# Reading a Helical Interface: Mutations in a Minibinder Against a Viral A-type Inclusion Protein

The target is the viral A-type inclusion protein from Spirosoma; the sequence shown may be one domain of it.

Target sequence: MRTILLLGLVPSLIACSGKSDADKPLLDEAARYHTEATAVQEQLEPLIDQIDSVRTLLVKKTSPAAKRTTQSLDSLKTAFEEWEENLVEVPGMKHEHHEHGTGEHHHHHANNNDTKDLPAIQMRDLQREFLTNIKQISVQTRQALDRAKNVQ

Starting binder sequence: NDEEEAVDEFEEFLEELEDEDLSFDEKLDQVEETIKEMFAGLSPKKRNAILQIHLRMRGRFKNFRQFMKILLILIKIEIKKEQQ

Predicted structure:
């Protein structure tokens, strides 16, 4: 007579599942924010490139308005460069290679150290913040360049 | 206000810590302890939410500079959330 006590191996039926499909809507949202942010970045790049030449004209002027406008343009160029340095990829997006052709600047949008494993909700919130920030830089840069045209 | 001051102090702390001659893990340990101290005046729910942001990010980056910049962004987002 074998009395095997079947220990309630009510085995934890928790399957170790991999990544959840619940993340997909959040990562899709993050990808939309990221795509829009990089579109704004591309439109903003030529304006940022103007800052050095505009600054050269402004420094010849001694008015307080010229000084304030110069400081704003310098801060905006720095903010743009920091935004580019901090930008992170969204998992699952196809990444195009850097551009070739007539405008051969190396754009290092690459975030080094990968954020592939960030929780999807954090990735979405982060990409939304990146979009907000580049839009603010875009508006302020256009306004500062407009002011620069009118400074006496 | 006290929340904005805590975030400003934390940002300054992160910038100083970046320059320290410590291992990445040692820097992360100091970040965890500093969150507990600098945000102690927040509600327990909000303080824990901030701590969880750090813990979820730990081990996800190879570069402390990017880690600290992203962490700071996420903390600022959390601080701005209104309590419901």

Every structure and every outcome below was computed, and no effect described here has been tested at the bench.

## 1. Asparagine 63 to glutamine

The first reference was the starting binder. Its Asn63 sat in the loop between helices 3 and 4 and had no lasting contact with the target. The mutation lengthened the side chain by one carbon and kept its amide.

The variant was predicted to be neutral, and the reference stayed as it was. Gln63 found no lasting partner either. Next door, the binder's Lys62 lost a hydrogen bond from its backbone to the target's Asn113, apparently at little cost.

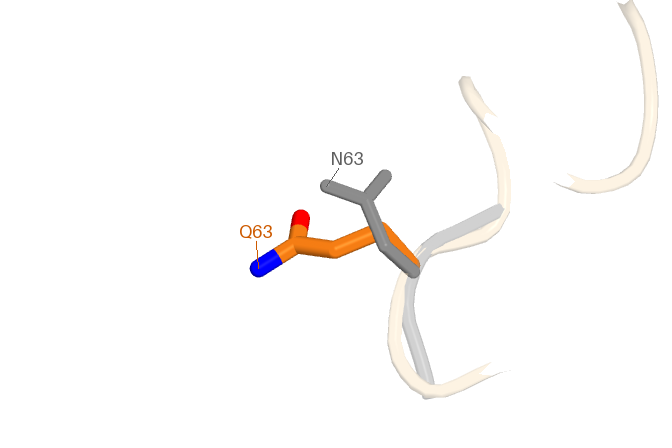
Close-up of asparagine 63 to glutamine, with the old side chain gray and the new one orange (target residues are blue in these views); no target residue is close enough to be drawn. Here and below, any dashes link polar atoms that lie close in one sampled model; the text counts only contacts that most of the models share.

## 2. Glutamine 66 to asparagine, leucine 74 to serine

Both residues were on helix 4. Gln66 lay loosely near the target's Asn86, Leu87, Val88, Asn111 and Asn113, while Leu74 lightly touched the target's Gln122 and Leu126.

Together, the two mutations were computed to be neutral, so neither was carried forward. Asn66 settled against the target's Asn111 and hydrogen-bonded to Asp114, and Ser74 hydrogen-bonded to Gln122. These new polar contacts may have been offset by the loss of leucine's greasy surface, but the pair cannot be separated.

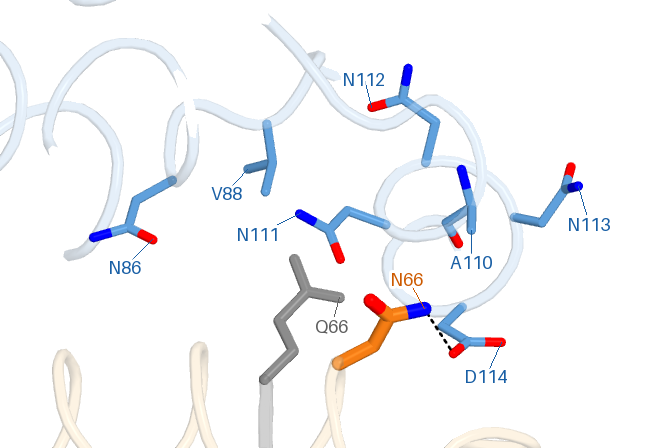
Close-up of glutamine 66 to asparagine, with the target's Asn86, Val88, Ala110, Asn111, Asn112, Asn113 and Asp114.

## 3. Lysine 62 to alanine, leucine 74 to methionine, isoleucine 77 to valine

Lys62, in the loop, hydrogen-bonded through its backbone to the target's Asn113. On helix 4, Leu74 lightly touched Gln122 and Leu126 of the target, and Ile77 rested against the target's Asp125 and Glu129.

This variant was a poorer predicted binder, and the reference was kept. Met74 made fuller contact with Gln122 and Leu126, but Ala62 only grazed Asp114, and Val77 kept Glu129 while losing Asp125. The smaller valine may have covered less of the target, though the contacts do not show which mutation did the harm.

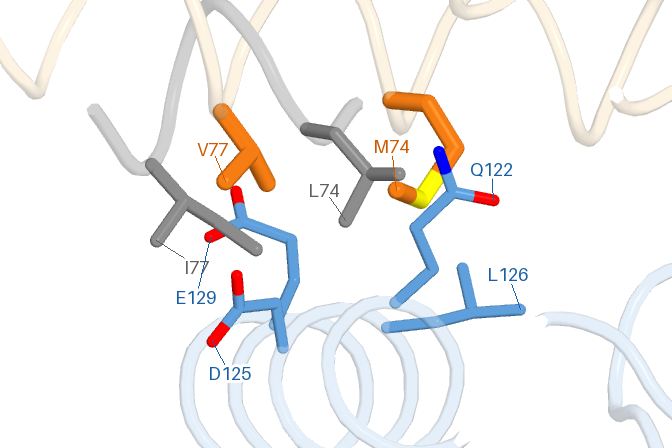
Close-up of isoleucine 77 to valine and leucine 74 to methionine, with the target's Gln122, Asp125, Leu126 and Glu129.

## 4. Isoleucine 53 to valine, arginine 56 to leucine, arginine 60 to threonine

All three residues were on helix 3. Ile53 grazed the target's Gln122, and Arg56 lay against Pro119. Arg60 formed a salt bridge with the target's Asp117 and also hydrogen-bonded to its backbone.

The combination was predicted to be neutral, and the reference did not change. Val53 and Leu56 kept their predecessors' contacts. Thr60 gave up the salt bridge and leaned on the target's Thr115 instead. The charge pair at Asp117 may therefore have contributed little in this background, unless another of the mutations compensated for its loss.

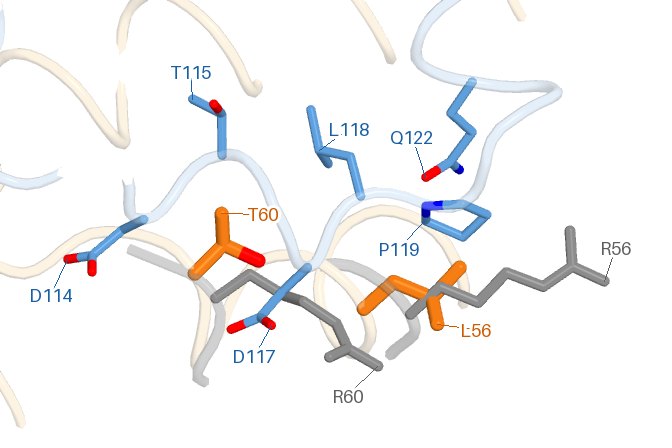
Close-up of arginine 60 to threonine and arginine 56 to leucine, with the target's Asp114, Thr115, Asp117, Leu118, Pro119 and Gln122.

## 5. Isoleucine 70 to phenylalanine, leucine 74 to arginine

On helix 4, Ile70 was pressed against the target's Leu126, and Leu74 touched Gln122 and Leu126 lightly. One mutation introduced an aromatic ring, the other a positive charge.

The variant was computed to be strongly unfavorable and was dropped. The model gave no trustworthy placement for it, so its new contacts cannot be described. A charged side chain beside the oily Leu126 is a plausible problem, but the larger ring at 70 could equally be to blame.

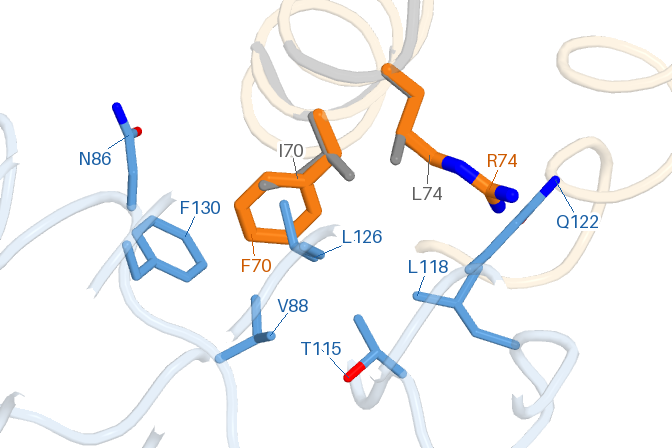
Close-up of isoleucine 70 to phenylalanine and leucine 74 to arginine, laid onto the earlier design's pose, with the target's Asn86, Val88, Thr115, Leu118, Gln122, Leu126 and Phe130.

## 6. Glutamine 66 to alanine

Gln66 of the reference still hovered near the target's Asn86, Leu87, Val88, Asn111 and Asn113. Alanine removed nearly all of its side chain, including the polar end.

This single mutation was predicted to be deleterious, and glutamine was retained. The model did not settle on a reliable arrangement for Ala66. The likely lesson is that this largely polar patch of the target favored a side chain able to reach it and form polar contacts.

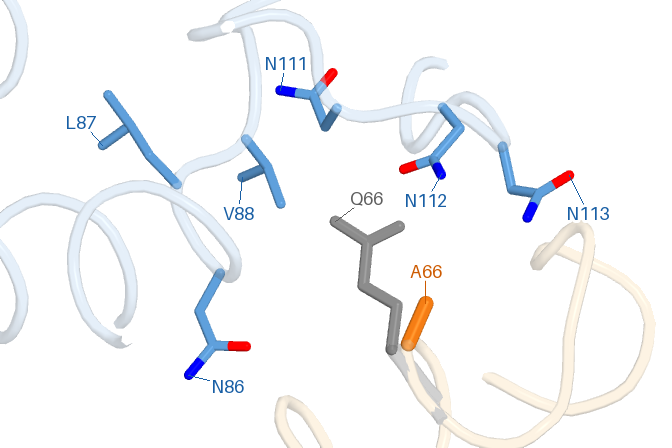
Close-up of glutamine 66 to alanine, laid onto the earlier design's pose, with the target's Asn86, Leu87, Val88, Asn111, Asn112 and Asn113.

## 7. Arginine 56 to leucine

Here a mutation from the fourth variant was made alone. Arg56, on helix 3, lay against the target's Pro119.

The change was computed to be neutral, leaving the reference in place. Leu56 touched the same proline. Since proline carries no charge, arginine's positive charge was probably not essential to this contact.

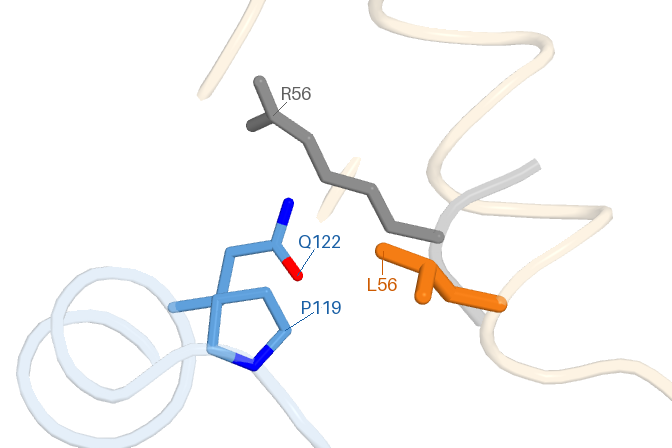
Close-up of arginine 56 to leucine, with the target's Pro119 and Gln122.

## 8. Glutamine 66 to arginine

Position 66 was changed again, this time from a neutral side chain with loose contacts to a long, positively charged one.

The variant was predicted to bind more tightly and became the new reference, carrying Arg66 forward. Arg66 formed a salt bridge with the target's Asp114, lay against Asn86 and hydrogen-bonded to the backbone of Glu85, Asn86 and Leu87. The binder's Arg65 lost its salt bridge with Glu85, and Lys62 lost its backbone hydrogen bond to Asn113. The pairing of opposite charges at Asp114 probably outweighed those losses.

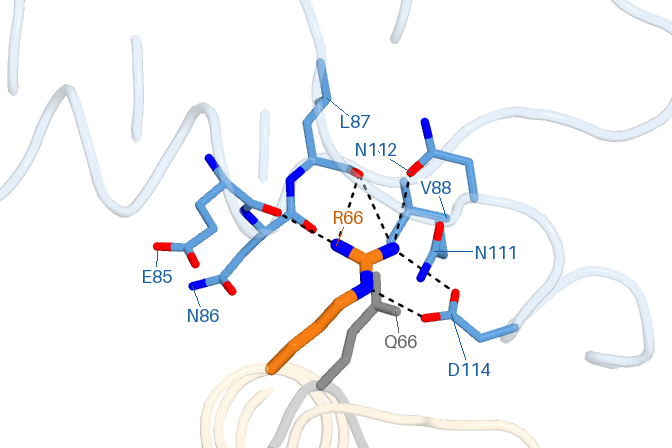
Close-up of glutamine 66 to arginine, with the target's Glu85, Asn86, Leu87, Val88, Asn111, Asn112 and Asp114.

## 9. Arginine 66 to phenylalanine

The mutation replaced the newly acquired Arg66, with its salt bridge to Asp114 and its hydrogen bonds to the target's backbone, with an uncharged aromatic ring.

It was computed to be strongly unfavorable, and Arg66 stayed. Phe66 did make contact, lying against the target's Val88, Asn111, Asp114 and Thr115. However, a phenylalanine side chain cannot form a salt bridge or a conventional hydrogen bond, which probably explains much of the loss.

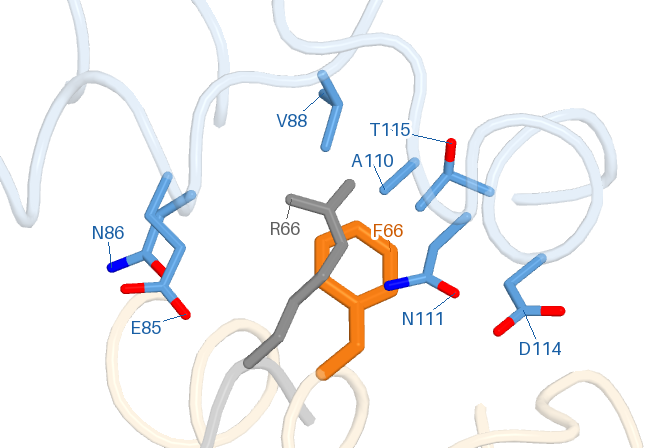
Close-up of arginine 66 to phenylalanine, with the target's Glu85, Asn86, Val88, Ala110, Asn111, Asp114 and Thr115.

## 10. Isoleucine 73 to phenylalanine

Ile73, on helix 4, rested against the target's Leu126 and Glu129. The mutation kept the residue hydrophobic but made it larger and aromatic.

The variant was a far poorer predicted binder, and isoleucine was kept. No dependable pose emerged, so the contacts cannot explain the result. One possibility is that the bulkier ring was poorly accommodated here.

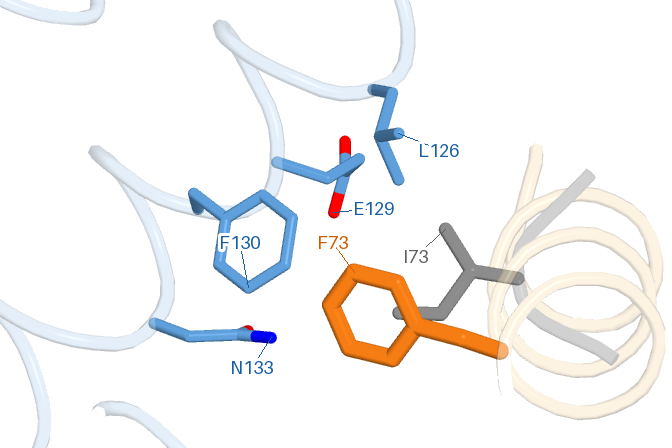
Close-up of isoleucine 73 to phenylalanine, with the target's Leu126, Glu129, Phe130 and Asn133.

## 11. Arginine 66 to phenylalanine, lysine 69 to glutamine

Arg66 held its salt bridge and backbone hydrogen bonds, while Lys69, one turn along helix 4, lay against the target's Asn86.

The pair was predicted to be strongly deleterious, and the reference stood. Phe66 now touched Asn86 and Asn113, and Gln69 kept the contact with Asn86. Phenylalanine at 66 had already been computed as strongly unfavorable alone, so its missing charge probably mattered again; the effect of Gln69 remains unknown.

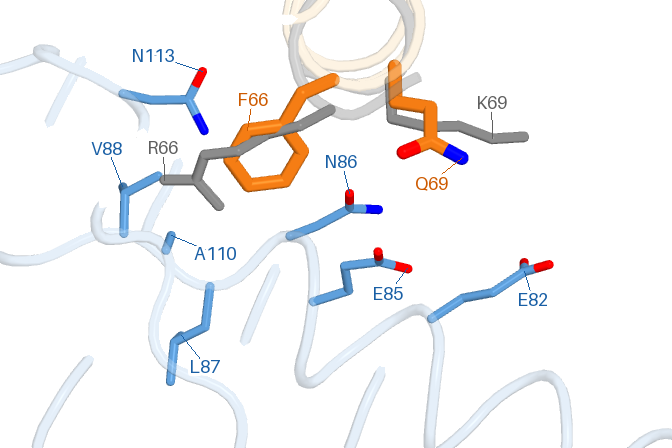
Close-up of arginine 66 to phenylalanine and lysine 69 to glutamine, with the target's Glu82, Glu85, Asn86, Leu87, Val88, Ala110 and Asn113.

## 12. Arginine 66 to lysine, lysine 81 to arginine

Both mutations swapped one positive residue for another. Arg66 was bound to Asp114 and the nearby backbone; Lys81, in the loop after helix 4, only grazed the target's Asp125.

Together they were computed to be favorable, and both entered the reference. Lys66 kept the salt bridge with Asp114, the contact with Asn86 and the hydrogen bonds to the backbone of Glu85 and Leu87. Arg81 formed a salt bridge with Asp125. That added charge pair may account for the gain, although the two mutations were not tested apart.

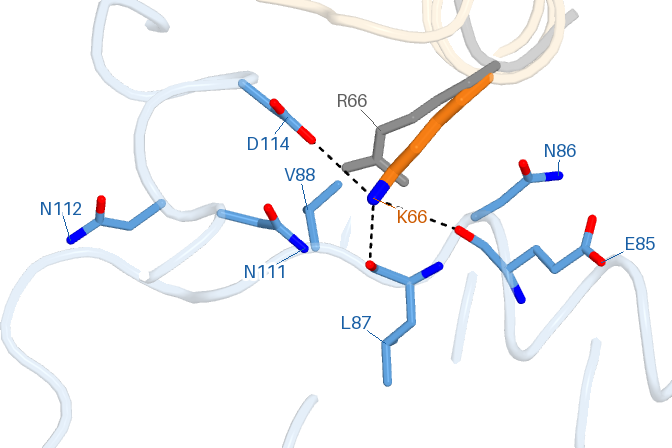
Close-up of arginine 66 to lysine, with the target's Glu85, Asn86, Leu87, Val88, Asn111, Asn112 and Asp114.

## 13. Arginine 56 to lysine, arginine 81 to lysine

In the updated reference, Arg56 touched the target's Asp117 and Pro119, and Arg81 held its salt bridge with Asp125. The second mutation restored the starting residue at 81.

The variant was predicted to bind more weakly, so both arginines remained. Lys56 kept only Pro119, and Lys81 merely skimmed Asp125. Losing the salt bridge at Asp125 may have contributed, but the change at 56 came with it.

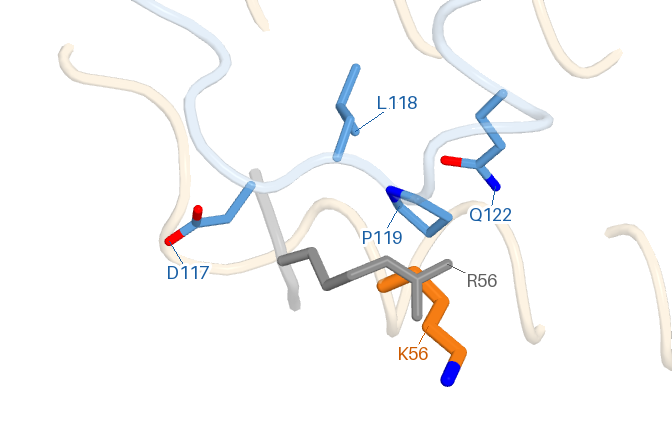
Close-up of arginine 56 to lysine, with the target's Asp117, Leu118, Pro119 and Gln122.

## 14. Glycine 59 to alanine, arginine 65 to lysine, lysine 69 to asparagine

Gly59, on helix 3, had no lasting target contact. On helix 4, Arg65 formed a salt bridge with the target's Glu82, and Lys69 lay against Asn86.

The trio was predicted to be beneficial, and all three mutations joined the reference. Ala59 still touched nothing on the target, and Lys65 only brushed Glu82. Asn69 stayed against Asn86 and added a hydrogen bond to it. This match between two polar side chains may have helped, but the individual contributions are unresolved.

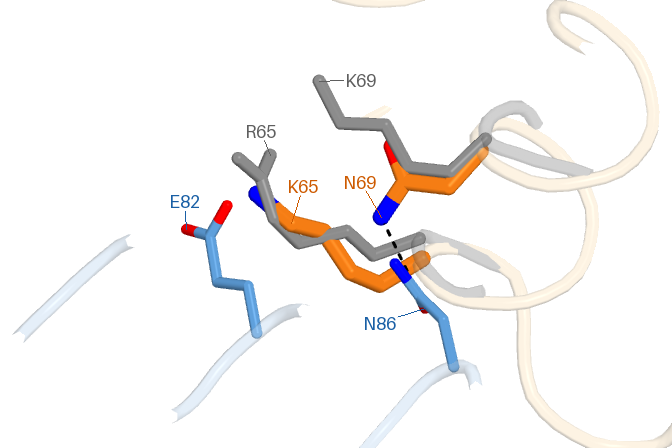
Close-up of lysine 69 to asparagine and arginine 65 to lysine, with the target's Glu82 and Asn86.

## 15. Arginine 60 to alanine, asparagine 69 to leucine, isoleucine 73 to valine

Arg60 touched the target's Asp114 and Asp117, with a salt bridge to the latter. Asn69 hydrogen-bonded to Asn86, and Ile73 covered Leu126 and Glu129.

This variant was computed to be strongly unfavorable, and none of its mutations was kept. The model offered no reliable pose. Two polar partnerships were put at risk and one hydrophobic residue was trimmed, but the damage cannot be assigned to any one of them.

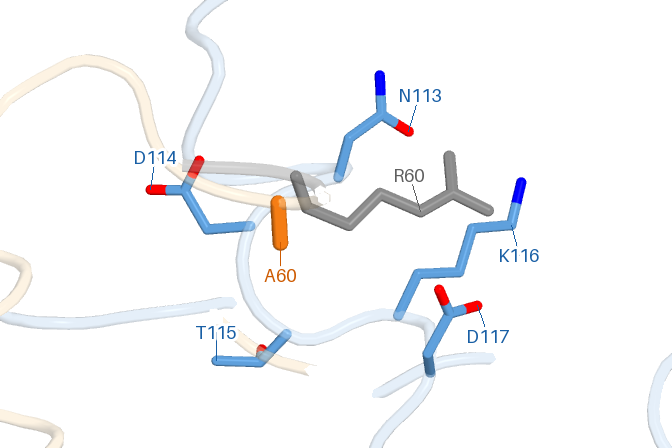
Close-up of arginine 60 to alanine, laid onto the earlier design's pose, with the target's Asn113, Asp114, Thr115, Lys116 and Asp117.

## 16. Isoleucine 73 to tyrosine, arginine 81 to tyrosine

Ile73 rested on Leu126 and Glu129. Arg81 lay against the target's Ile121 and held the salt bridge with Asp125.

The double mutation was predicted to be strongly deleterious, and the reference persisted. Tyr73 actually gained contacts, reaching the target's Phe130 and hydrogen-bonding to Asn133, whereas Tyr81 kept no lasting contact. The lost charge pair at Asp125 may be part of the reason; the extra contacts at 73 evidently did not rescue the prediction.

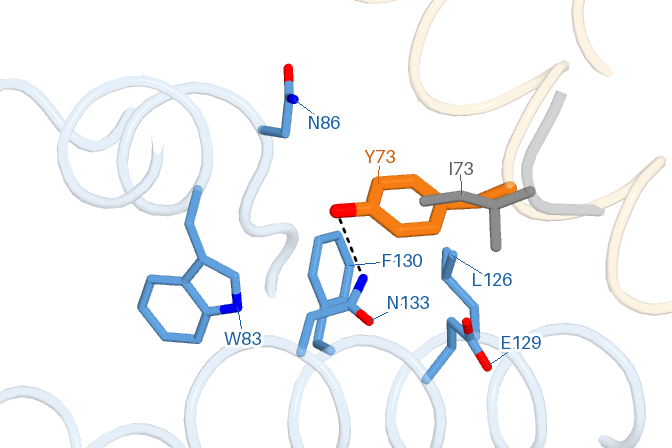
Close-up of isoleucine 73 to tyrosine, with the target's Trp83, Asn86, Leu126, Glu129, Phe130 and Asn133.

## 17. Phenylalanine 61 to methionine

Phe61, in the loop, lay against the target's Asp114 and Thr115. Methionine is also hydrophobic but has a flexible chain instead of a ring.

The mutation was computed to be neutral, and phenylalanine was retained. Met61 kept Asp114 and lost Thr115. An aromatic ring was probably not a strict requirement at this position.

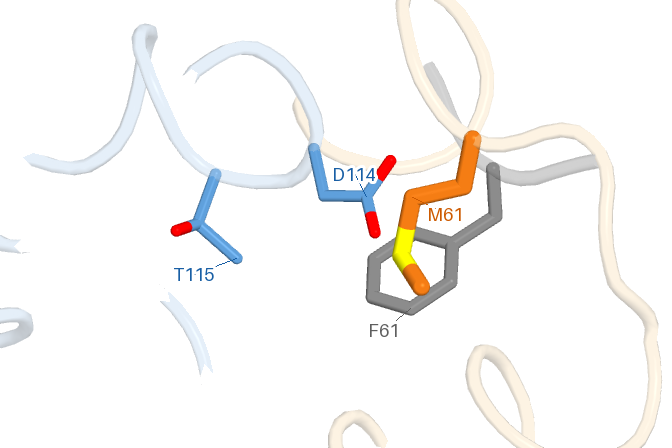
Close-up of phenylalanine 61 to methionine, with the target's Asp114 and Thr115.

## 18. Arginine 56 to asparagine, lysine 66 to tyrosine, isoleucine 77 to tryptophan

Arg56 touched Asp117 and Pro119. Lys66 joined Asp114 by a salt bridge and Leu87 by a hydrogen bond to its backbone, while Ile77 lay against Asp125.

The variant was a far poorer predicted binder and was set aside. Its pose was too uncertain to read contacts from. Replacing the positive charge at 66 with a neutral ring is a likely contributor, alongside two other untested changes.

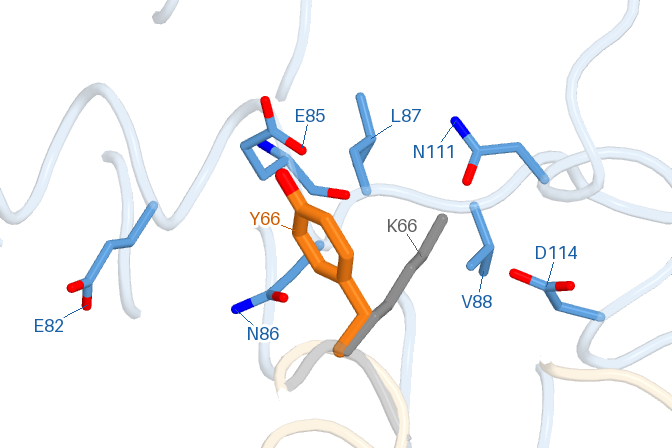
Close-up of lysine 66 to tyrosine, laid onto the earlier design's pose, with the target's Glu82, Glu85, Asn86, Leu87, Val88, Asn111 and Asp114.

## 19. Arginine 56 to valine, arginine 60 to histidine, lysine 66 to phenylalanine

These mutations altered three positively charged residues: Arg56 beside Asp117 and Pro119, Arg60 paired with Asp117, and Lys66 paired with Asp114.

Their combination was predicted to be strongly deleterious, and the reference was unchanged. The binder shifted on the target. Val56 only skimmed Leu118 and Pro119, His60 still touched Asp117, and Phe66 lay against Val88, Asn111, Asp114 and Thr115. Loss of positive charge facing the two aspartates probably weakened the computed interface, though the share of each mutation is unknown.

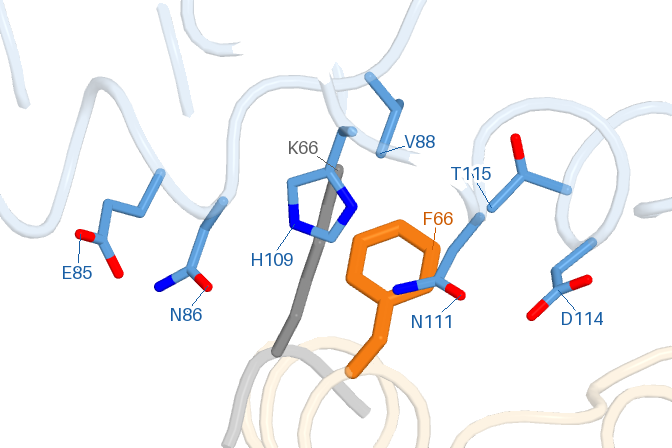
Close-up of lysine 66 to phenylalanine, with the target's Glu85, Asn86, Val88, His109, Asn111, Asp114 and Thr115.

## The overall best design

The best design was the reference set by the fourteenth variant. It differed from the starting binder by alanine 59, lysine 65, lysine 66, asparagine 69 and arginine 81, and was predicted to bind far more tightly, through an interface modelled with confidence.

Final binder sequence: NDEEEAVDEFEEFLEELEDEDLSFDEKLDQVEETIKEMFAGLSPKKRNAILQIHLRMRARFKNFKKFMNILLILIKIEIKREQQ

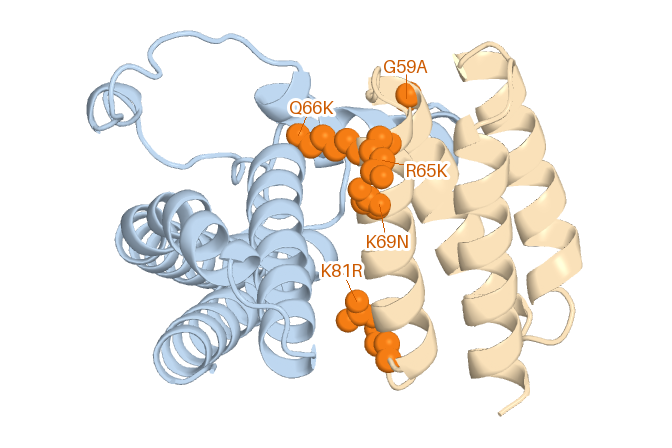
The whole final complex, with the target pale blue, the binder pale orange and the side chains that differ from the start shown as orange spheres.

## What this target wants from a binder

The predictions favor a long, positively charged side chain at position 66, where it can pair with the target's Asp114 and reach the backbone near Leu87. Arginine improved on glutamine by itself, and lysine was carried forward with a second mutation. Alanine was worse, and phenylalanine alone was far worse, so small or aromatic residues are best avoided there.

Along helix 4, Ile70, Ile73, Leu74 and Ile77 form the hydrophobic stretch facing Leu118, Leu126 and the neighboring acidic residues. The clearest advice is to keep isoleucine at 73: phenylalanine alone was computed to be much worse, and tyrosine and valine also failed to help in combinations. Changes at 70, 74 and 77 brought no predicted gain, but they were always made in company.

At the edges, arginine at 81 is favored for its salt bridge with Asp125, and asparagine at 69 for its hydrogen bond with Asn86; both rest on combined mutations. Arg60 pairs with Asp117, yet a combination containing threonine there was neutral, so its importance is unsettled. Positions 56 and 61 look more tolerant: leucine at 56 and methionine at 61 were each neutral alone. Above all, the predictions favor matching the target's acidic residues with positive charge, and caution against assuming that more contacts mean a better binder.